# A nanobody against ribosomal protein uL29

The target was uL29, a protein of the large ribosomal subunit, from Candidatus Doudnabacteria. The nanobody's site took in the target's N-terminal segment, a helical face rich in charged residues, and a loop between helices.

Target sequence: MATEFYQSVELRTKTPEQLQRILSERQEKYRHLRFKVSSREVKNHRELRYMRREIARIQTTLNQKRAGAQPAADATK

Starting nanobody: QVQLQESGGGLVQAGGSLRLSCAASGSSVSEYMTTWYRQAPGKQREWVATMFTLGFTNYASSVEGRFTLSRDNAKNTVYLQMNSLKPEDTAVYYCNLADDDDDYWGQGTQVTVSS

This is the structural model for those sequences.
Amino acid sequence: MATEFYQSVELRTKTPEQLQRILSERQEKYRHLRFKVSSREVKNHRELRYMRREIARIQTTLNQKRAGAQPAADATK
Amino acid sequence: QVQLQESGGGLVQAGGSLRLSCAASGSSVSEYMTTWYRQAPGKQREWVATMFTLGFTNYASSVEGRFTLSRDNAKNTVYLQMNSLKPEDTAVYYCNLADDDDDYWGQGTQVTVSS
């Protein structure tokens, strides 16, 4: 289930431009799916939860890349 | 109860193409996440690609650019178009449909890529 969504390892290989495009798309799709779930058109609460987690991972990766941090050596705090 | 039939597997030379089908009955494929997994002999099952309920897709990095998911709601079928096949793509491919309550699996279809 969780492996079907982008993980940090894969996201780190993408450019900030690619990440921003994916992020914008996923935020739009999240809003649409939330509406369909709330109106009982579909039963996909797990998909919503994992999509929200994916959005958070994309945002974190994008923030790290924009901070200009060297990706090597040191753990982030 | 949802029933799934996978088809389209076979033997193909490296560089070739196959299209796998996951045909459902009993409910609409558009109400589920549809995922393809594969399992090669002696290996753990590996995620390949997912079509989310709203029709957008994610791919494993090992297949991105070579494999494409599509959905035909009139035939109630999800397709996996596999291009530029490599020997390491050899596996049994399984289709999965899932929502909050249910997880449906096909029996699998064999894909064999010879060099």

Residues are numbered sequentially along each chain, not by an antibody scheme, and all substitutions are in the binder. Every structure and outcome was computed rather than measured, so each statement about binding is a prediction from a modeled interface.

## CDR2 and CDR3 against the helices and loops

The first mutant was L54V/D100Y. In CDR2, L54 lay against target K29, H32, L33 and K36. In CDR3, D100 nestled along target K43, N44 and H45, with hydrogen bonds to the H45 side chain and the backbone of K43, H45 and R46. Predicted binding was weaker, and the starting design was kept. The mutant could not be placed with confidence, so there were no reliable contacts to explain the loss.

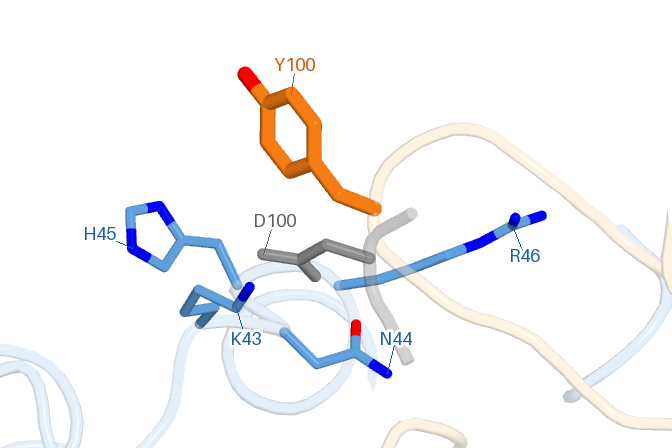
D100Y beside target K43, N44, H45 and R46, with the old side chain gray, the new one orange and the target's residues blue. These views use one predicted model apiece and draw its polar contacts as dashes; a bond that most other predictions lack is treated as absent in the text.

F52Y/L54I changed the same leucine along with F52, a CDR2 residue resting on target F5 and E47. Computed binding went down, leaving the starting design in place. Y52 added target M51 to its neighbors, but I54 no longer reached K29 or H32, and binder Y37, W47 and T50 all lost touch with target E4. Isoleucine branches closer to the backbone than leucine and may have covered the helix less well, though the tyrosine could share the blame.

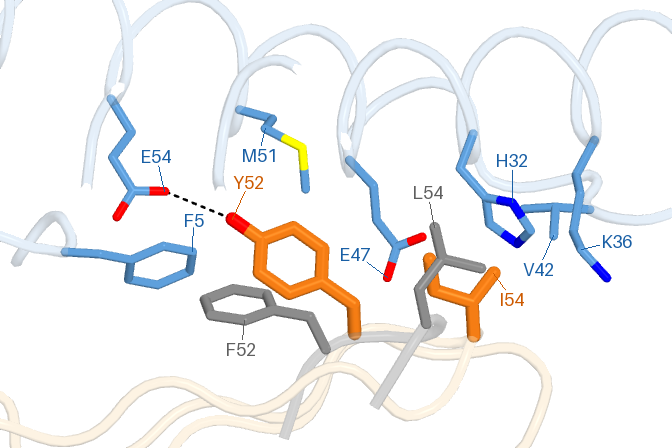
L54I and F52Y with target F5, H32, K36, V42, E47, M51 and E54.

Y59M replaced a CDR2 tyrosine that only grazed target Y6. It was predicted to boost binding and became the best design so far. The backbone of M59 now hydrogen-bonded to Y6. Elsewhere, the binder's T57 backbone bonded to target R26, its E64 formed a salt bridge with K14, and its M33 met E4. Since the new bond at position 59 came from the backbone, the flexible methionine probably helped by letting this strand settle closer.

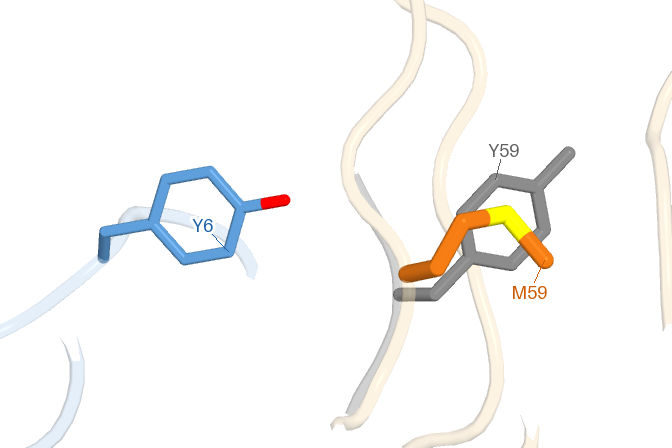
Y59M next to target Y6.

On that background came F56L/D99L. F56 in CDR2 sat against target R26, K29 and M51, while D99 in CDR3 skimmed K43, N44 and R46. The result was a large predicted loss, and neither substitution was kept. L56 retained only K29. L99 leaned on target N44, and binder D100 lost its backbone bond with K43. A leucine may be too small to span the surface the ring had covered, although the rearranged CDR3 could also have mattered.

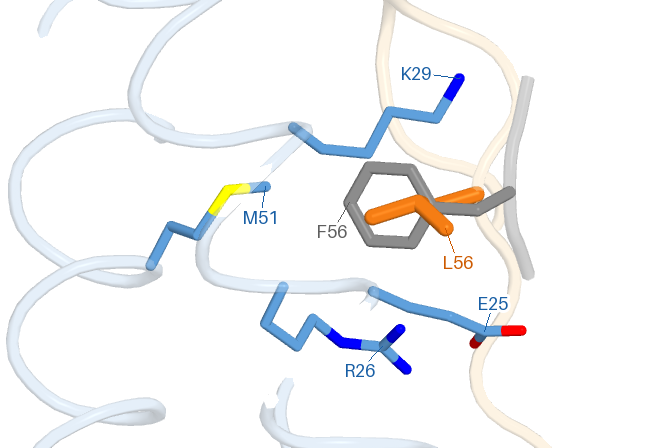
F56L among target E25, R26, K29 and M51.

F56Y/D99N altered the same ring and the same lightly engaged aspartate. Computed binding went up, and this mutant became the best design so far. Y56 still touched target R26, K29 and M51, and N99 merely brushed K43 and N44, so the contacts did not explain the gain. Tyrosine may suit a partly charged surface by keeping the ring and adding a polar tip, while asparagine removed one charge from a very acidic loop. Neither was tested alone.

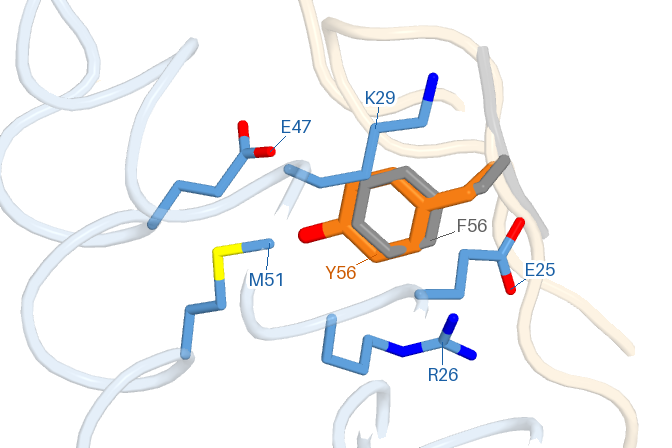
F56Y with target E25, R26, K29, E47 and M51.

In F52D/L54H, polar residues replaced F52, which lay on target F5 and E47, and L54, which covered the helix from K29 to K36. Predicted binding was far weaker, and the pair was dropped. The nanobody adopted a different pose. D52 bonded to target Y6 and K14 but sat near the like charge of E10, while H54 moved to the stretch from T3 to Y6. The two hydrophobic side chains had probably helped hold the original pose, and the new polar contacts did not make up for them.

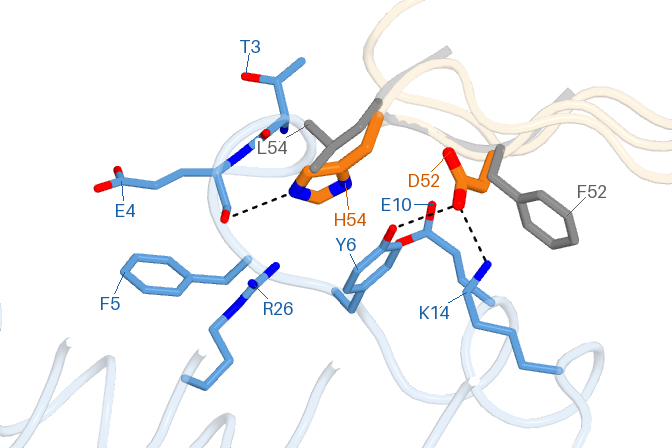
L54H and F52D with target T3, E4, F5, Y6, E10, K14 and R26, the old binder laid onto the new pose.

Y56I/D100H exchanged the ring over target R26, K29 and M51 and the aspartate bonded along the K43–R46 stretch. It was predicted to diminish binding sharply and was set aside. No dependable pose emerged. Disturbing two separate contact patches at once is a plausible cause, but their shares could not be separated.

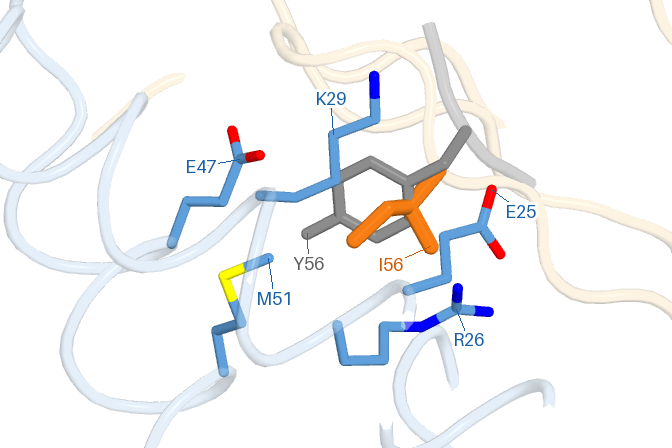
Y56I with target E25, R26, K29, E47 and M51, the variant laid onto the earlier design's pose.

## CDR2 at the target's N-terminal segment

N58Y changed a CDR2 asparagine that touched target Y6 and hydrogen-bonded to the E4 backbone and to R26 and E54. Computed binding fell steeply, so N58 stayed. The pose shifted, and Y58 lay against target F5, R26 and M51 with none of those bonds. Binder Y37 also lost its bond to E4. A small amide can both donate and accept hydrogen bonds in a tight space, and a bulky ring apparently could not take over that role.

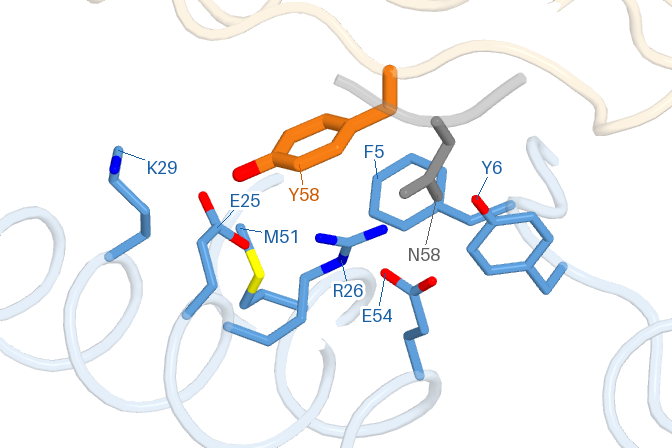
N58Y among target F5, Y6, E25, R26, K29, M51 and E54.

T50K put a lysine in place of a CDR2 threonine that sat against target E4. This brought a large predicted loss, and T50 was retained. Despite their opposite charges, K50 touched E4 without forming a salt bridge. Binder M33 lost its contacts with target E4 and F5, and M59 lost its bond to Y6. The long side chain probably crowded the N-terminal segment out of position.

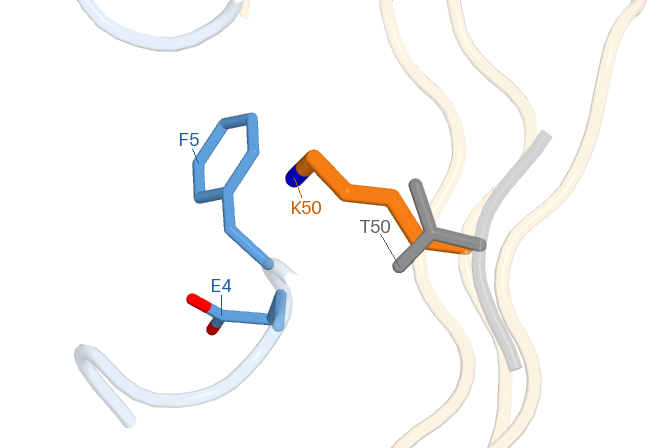
T50K beside target E4 and F5.

## CDR3 at the loop between helices

D100Y/D101E changed both the aspartate bonded along target K43–R46 and its neighbor, which formed a salt bridge with K43. Predicted binding was much weaker, and both aspartates stayed. Y100 kept only a backbone hydrogen bond to target R46, and E101 made no lasting contact. Keeping the negative charge at 101 was not enough here, perhaps because the longer glutamate or the adjacent ring spoiled the loop's fit.

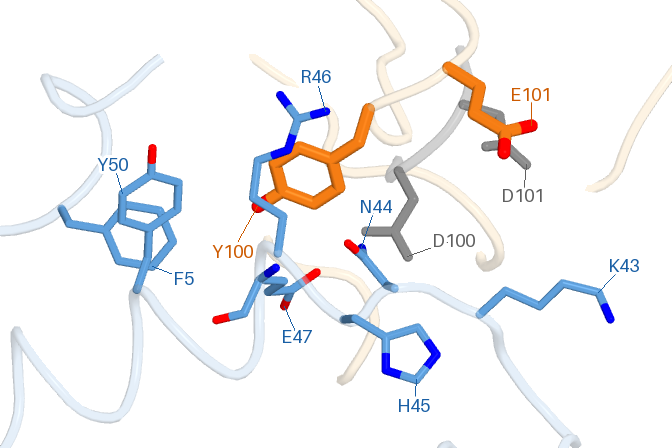
D100Y and D101E with target F5, K43, N44, H45, R46, E47 and Y50.

N99D/D101N restored the aspartate at 99, which only skirted target K43 and N44, and neutralized the salt-bridging D101. Computed binding went down, and the best design so far was unchanged. D99 remained peripheral, N101 hardly reached K43, and binder D100 no longer rested against that lysine. The loop's net charge was the same, suggesting that the charge was more useful at 101, where it had a partner.

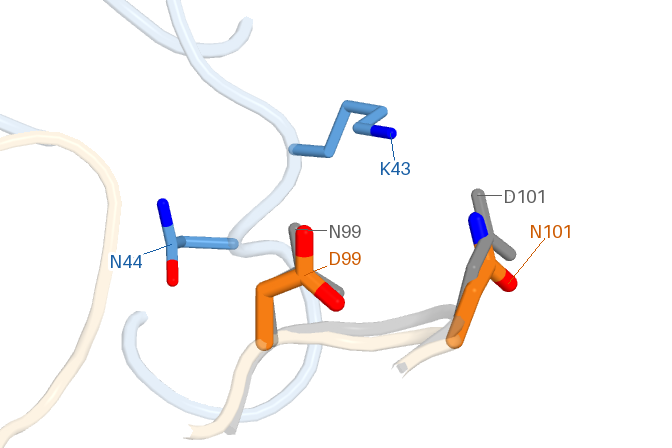
N99D and D101N near target K43 and N44.

## The middle of the interface and its CDR1 and CDR3 flanks

Y56W/N58L enlarged the ring over target R26, K29 and M51 and replaced the amide bonded to E4, R26 and E54. It was predicted to diminish binding greatly and was not carried forward. In a shifted pose, W56 traded target R26 for L33, and L58 touched F5 and R26 without hydrogen bonds. The resemblance to N58Y pointed to the missing asparagine, though tryptophan may have contributed.

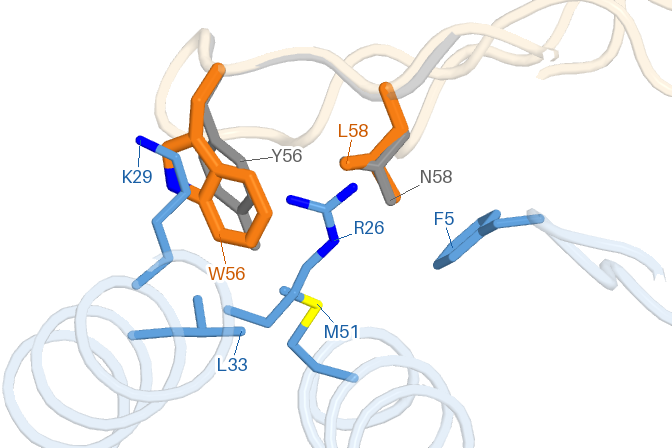
Y56W and N58L with target F5, R26, K29, L33 and M51, the old binder laid onto the new pose.

T50V/D100T removed the hydroxyl from the threonine beside target E4 and the charge from the aspartate along K43–R46. Predicted binding was far weaker, and the mutant was discarded. Its placement was too uncertain for contacts to be read. Both substitutions roughly preserved size, which hinted that polar chemistry mattered at one or both positions.

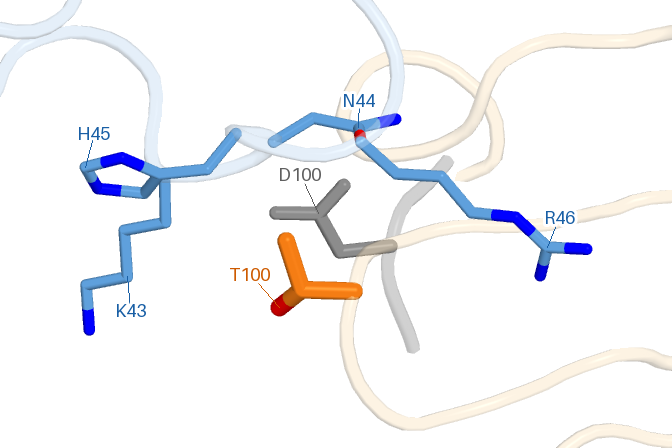
D100T beside target K43, N44, H45 and R46.

M33H changed a CDR1 methionine in contact with target E4, F5 and E47. The outcome was a predicted loss, so methionine remained. H33 touched only target M1, although binder F52 picked up E4. The shorter, rigid ring probably could not reach where the flexible chain had.

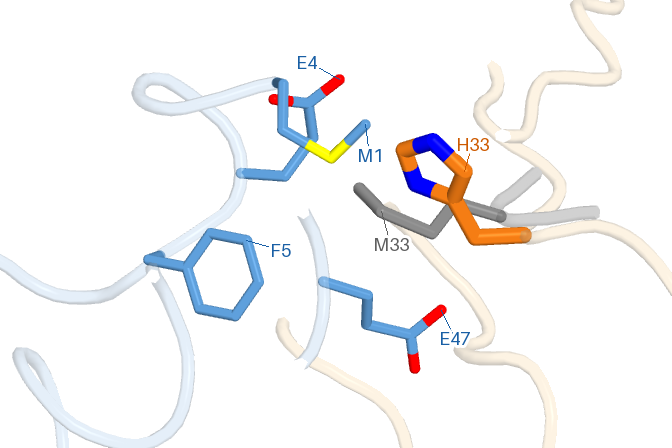
M33H with target M1, E4, F5 and E47.

M33Q/A98T replaced the same methionine, along with a CDR3 alanine that just brushed target N44. It gave a predicted gain and became the best design so far. Q33 hydrogen-bonded to target E4 and kept contact with E47. Binder F52 also reached E4, while Y37 lost its bond to it, and T98 stayed at the fringe. Glutamine has roughly methionine's length and flexibility plus an amide suited to acidic neighbors, making it the likelier contributor, though it was not tested alone.

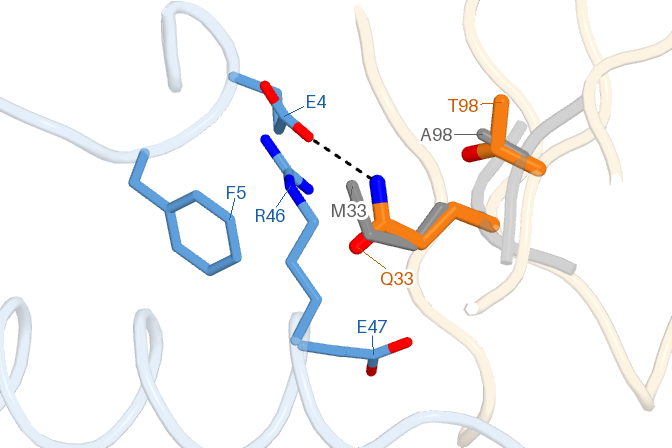
M33Q and A98T with target E4, F5, R46 and E47.

E31R/D101F reversed the charge of a CDR1 residue that scarcely touched target N44 and put a ring in place of the aspartate paired with K43. Computed binding dropped sharply, and neither substitution was adopted. The model offered no trustworthy pose. Phenylalanine cannot form the salt bridge, a plausible cost, but the arginine's effect remained unknown.

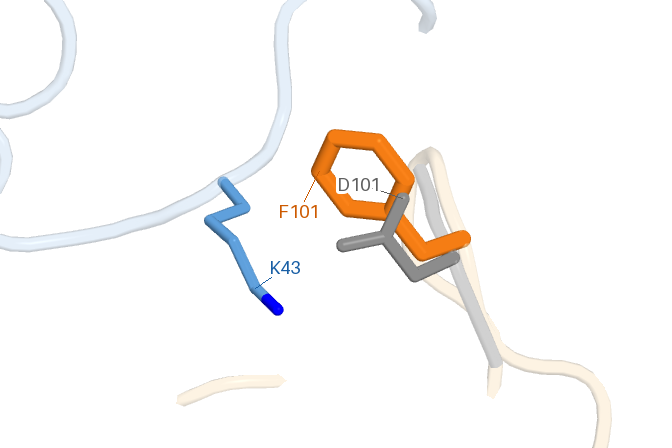
D101F beside target K43, the variant laid onto the earlier design's pose.

## The interface as a whole

The best design overall carried M33Q/F56Y/Y59M/A98T/D99N. Its predicted binding was far stronger than that of the starting nanobody, and its interface was modeled with confidence.

Final nanobody: QVQLQESGGGLVQAGGSLRLSCAASGSSVSEYQTTWYRQAPGKQREWVATMFTLGYTNMASSVEGRFTLSRDNAKNTVYLQMNSLKPEDTAVYYCNLTNDDDDYWGQGTQVTVSS

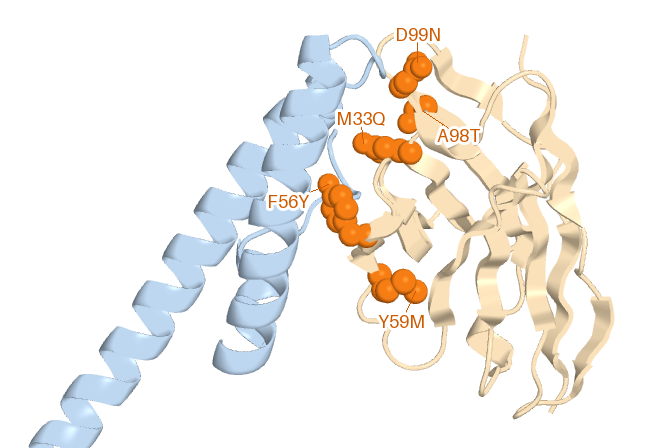
The whole final complex, with the target pale blue, the binder pale orange and the side chains that differ from the start as orange spheres.

The predictions favored a binder whose CDR2 held the target's N-terminal segment and helices together. The clearest requirements, each tested by a single substitution, were a small amide at binder position 58, bonding to target E4, R26 and E54, and a compact residue at 50. Methionine was preferred over tyrosine at 59, where the backbone met target Y6. A long, flexible side chain suited position 33, with glutamine able to bond to target E4.

Paired substitutions gave less certain support for phenylalanine at 52 against target F5 and E47, leucine at 54 on the K29–K36 helix, and tyrosine at 56 over R26, K29 and M51. In CDR3, the predictions favored aspartates at 100 and 101 facing the target's K43–R46 stretch, while the peripheral positions 98 and 99 accepted small, neutral polar residues.

The changes to avoid, by these predictions, were bulk at 50 or 58, histidine at 33, polar replacements for the hydrophobic pair at 52 and 54, loss of the ring at 56, and replacement of either aspartate at 100 or 101.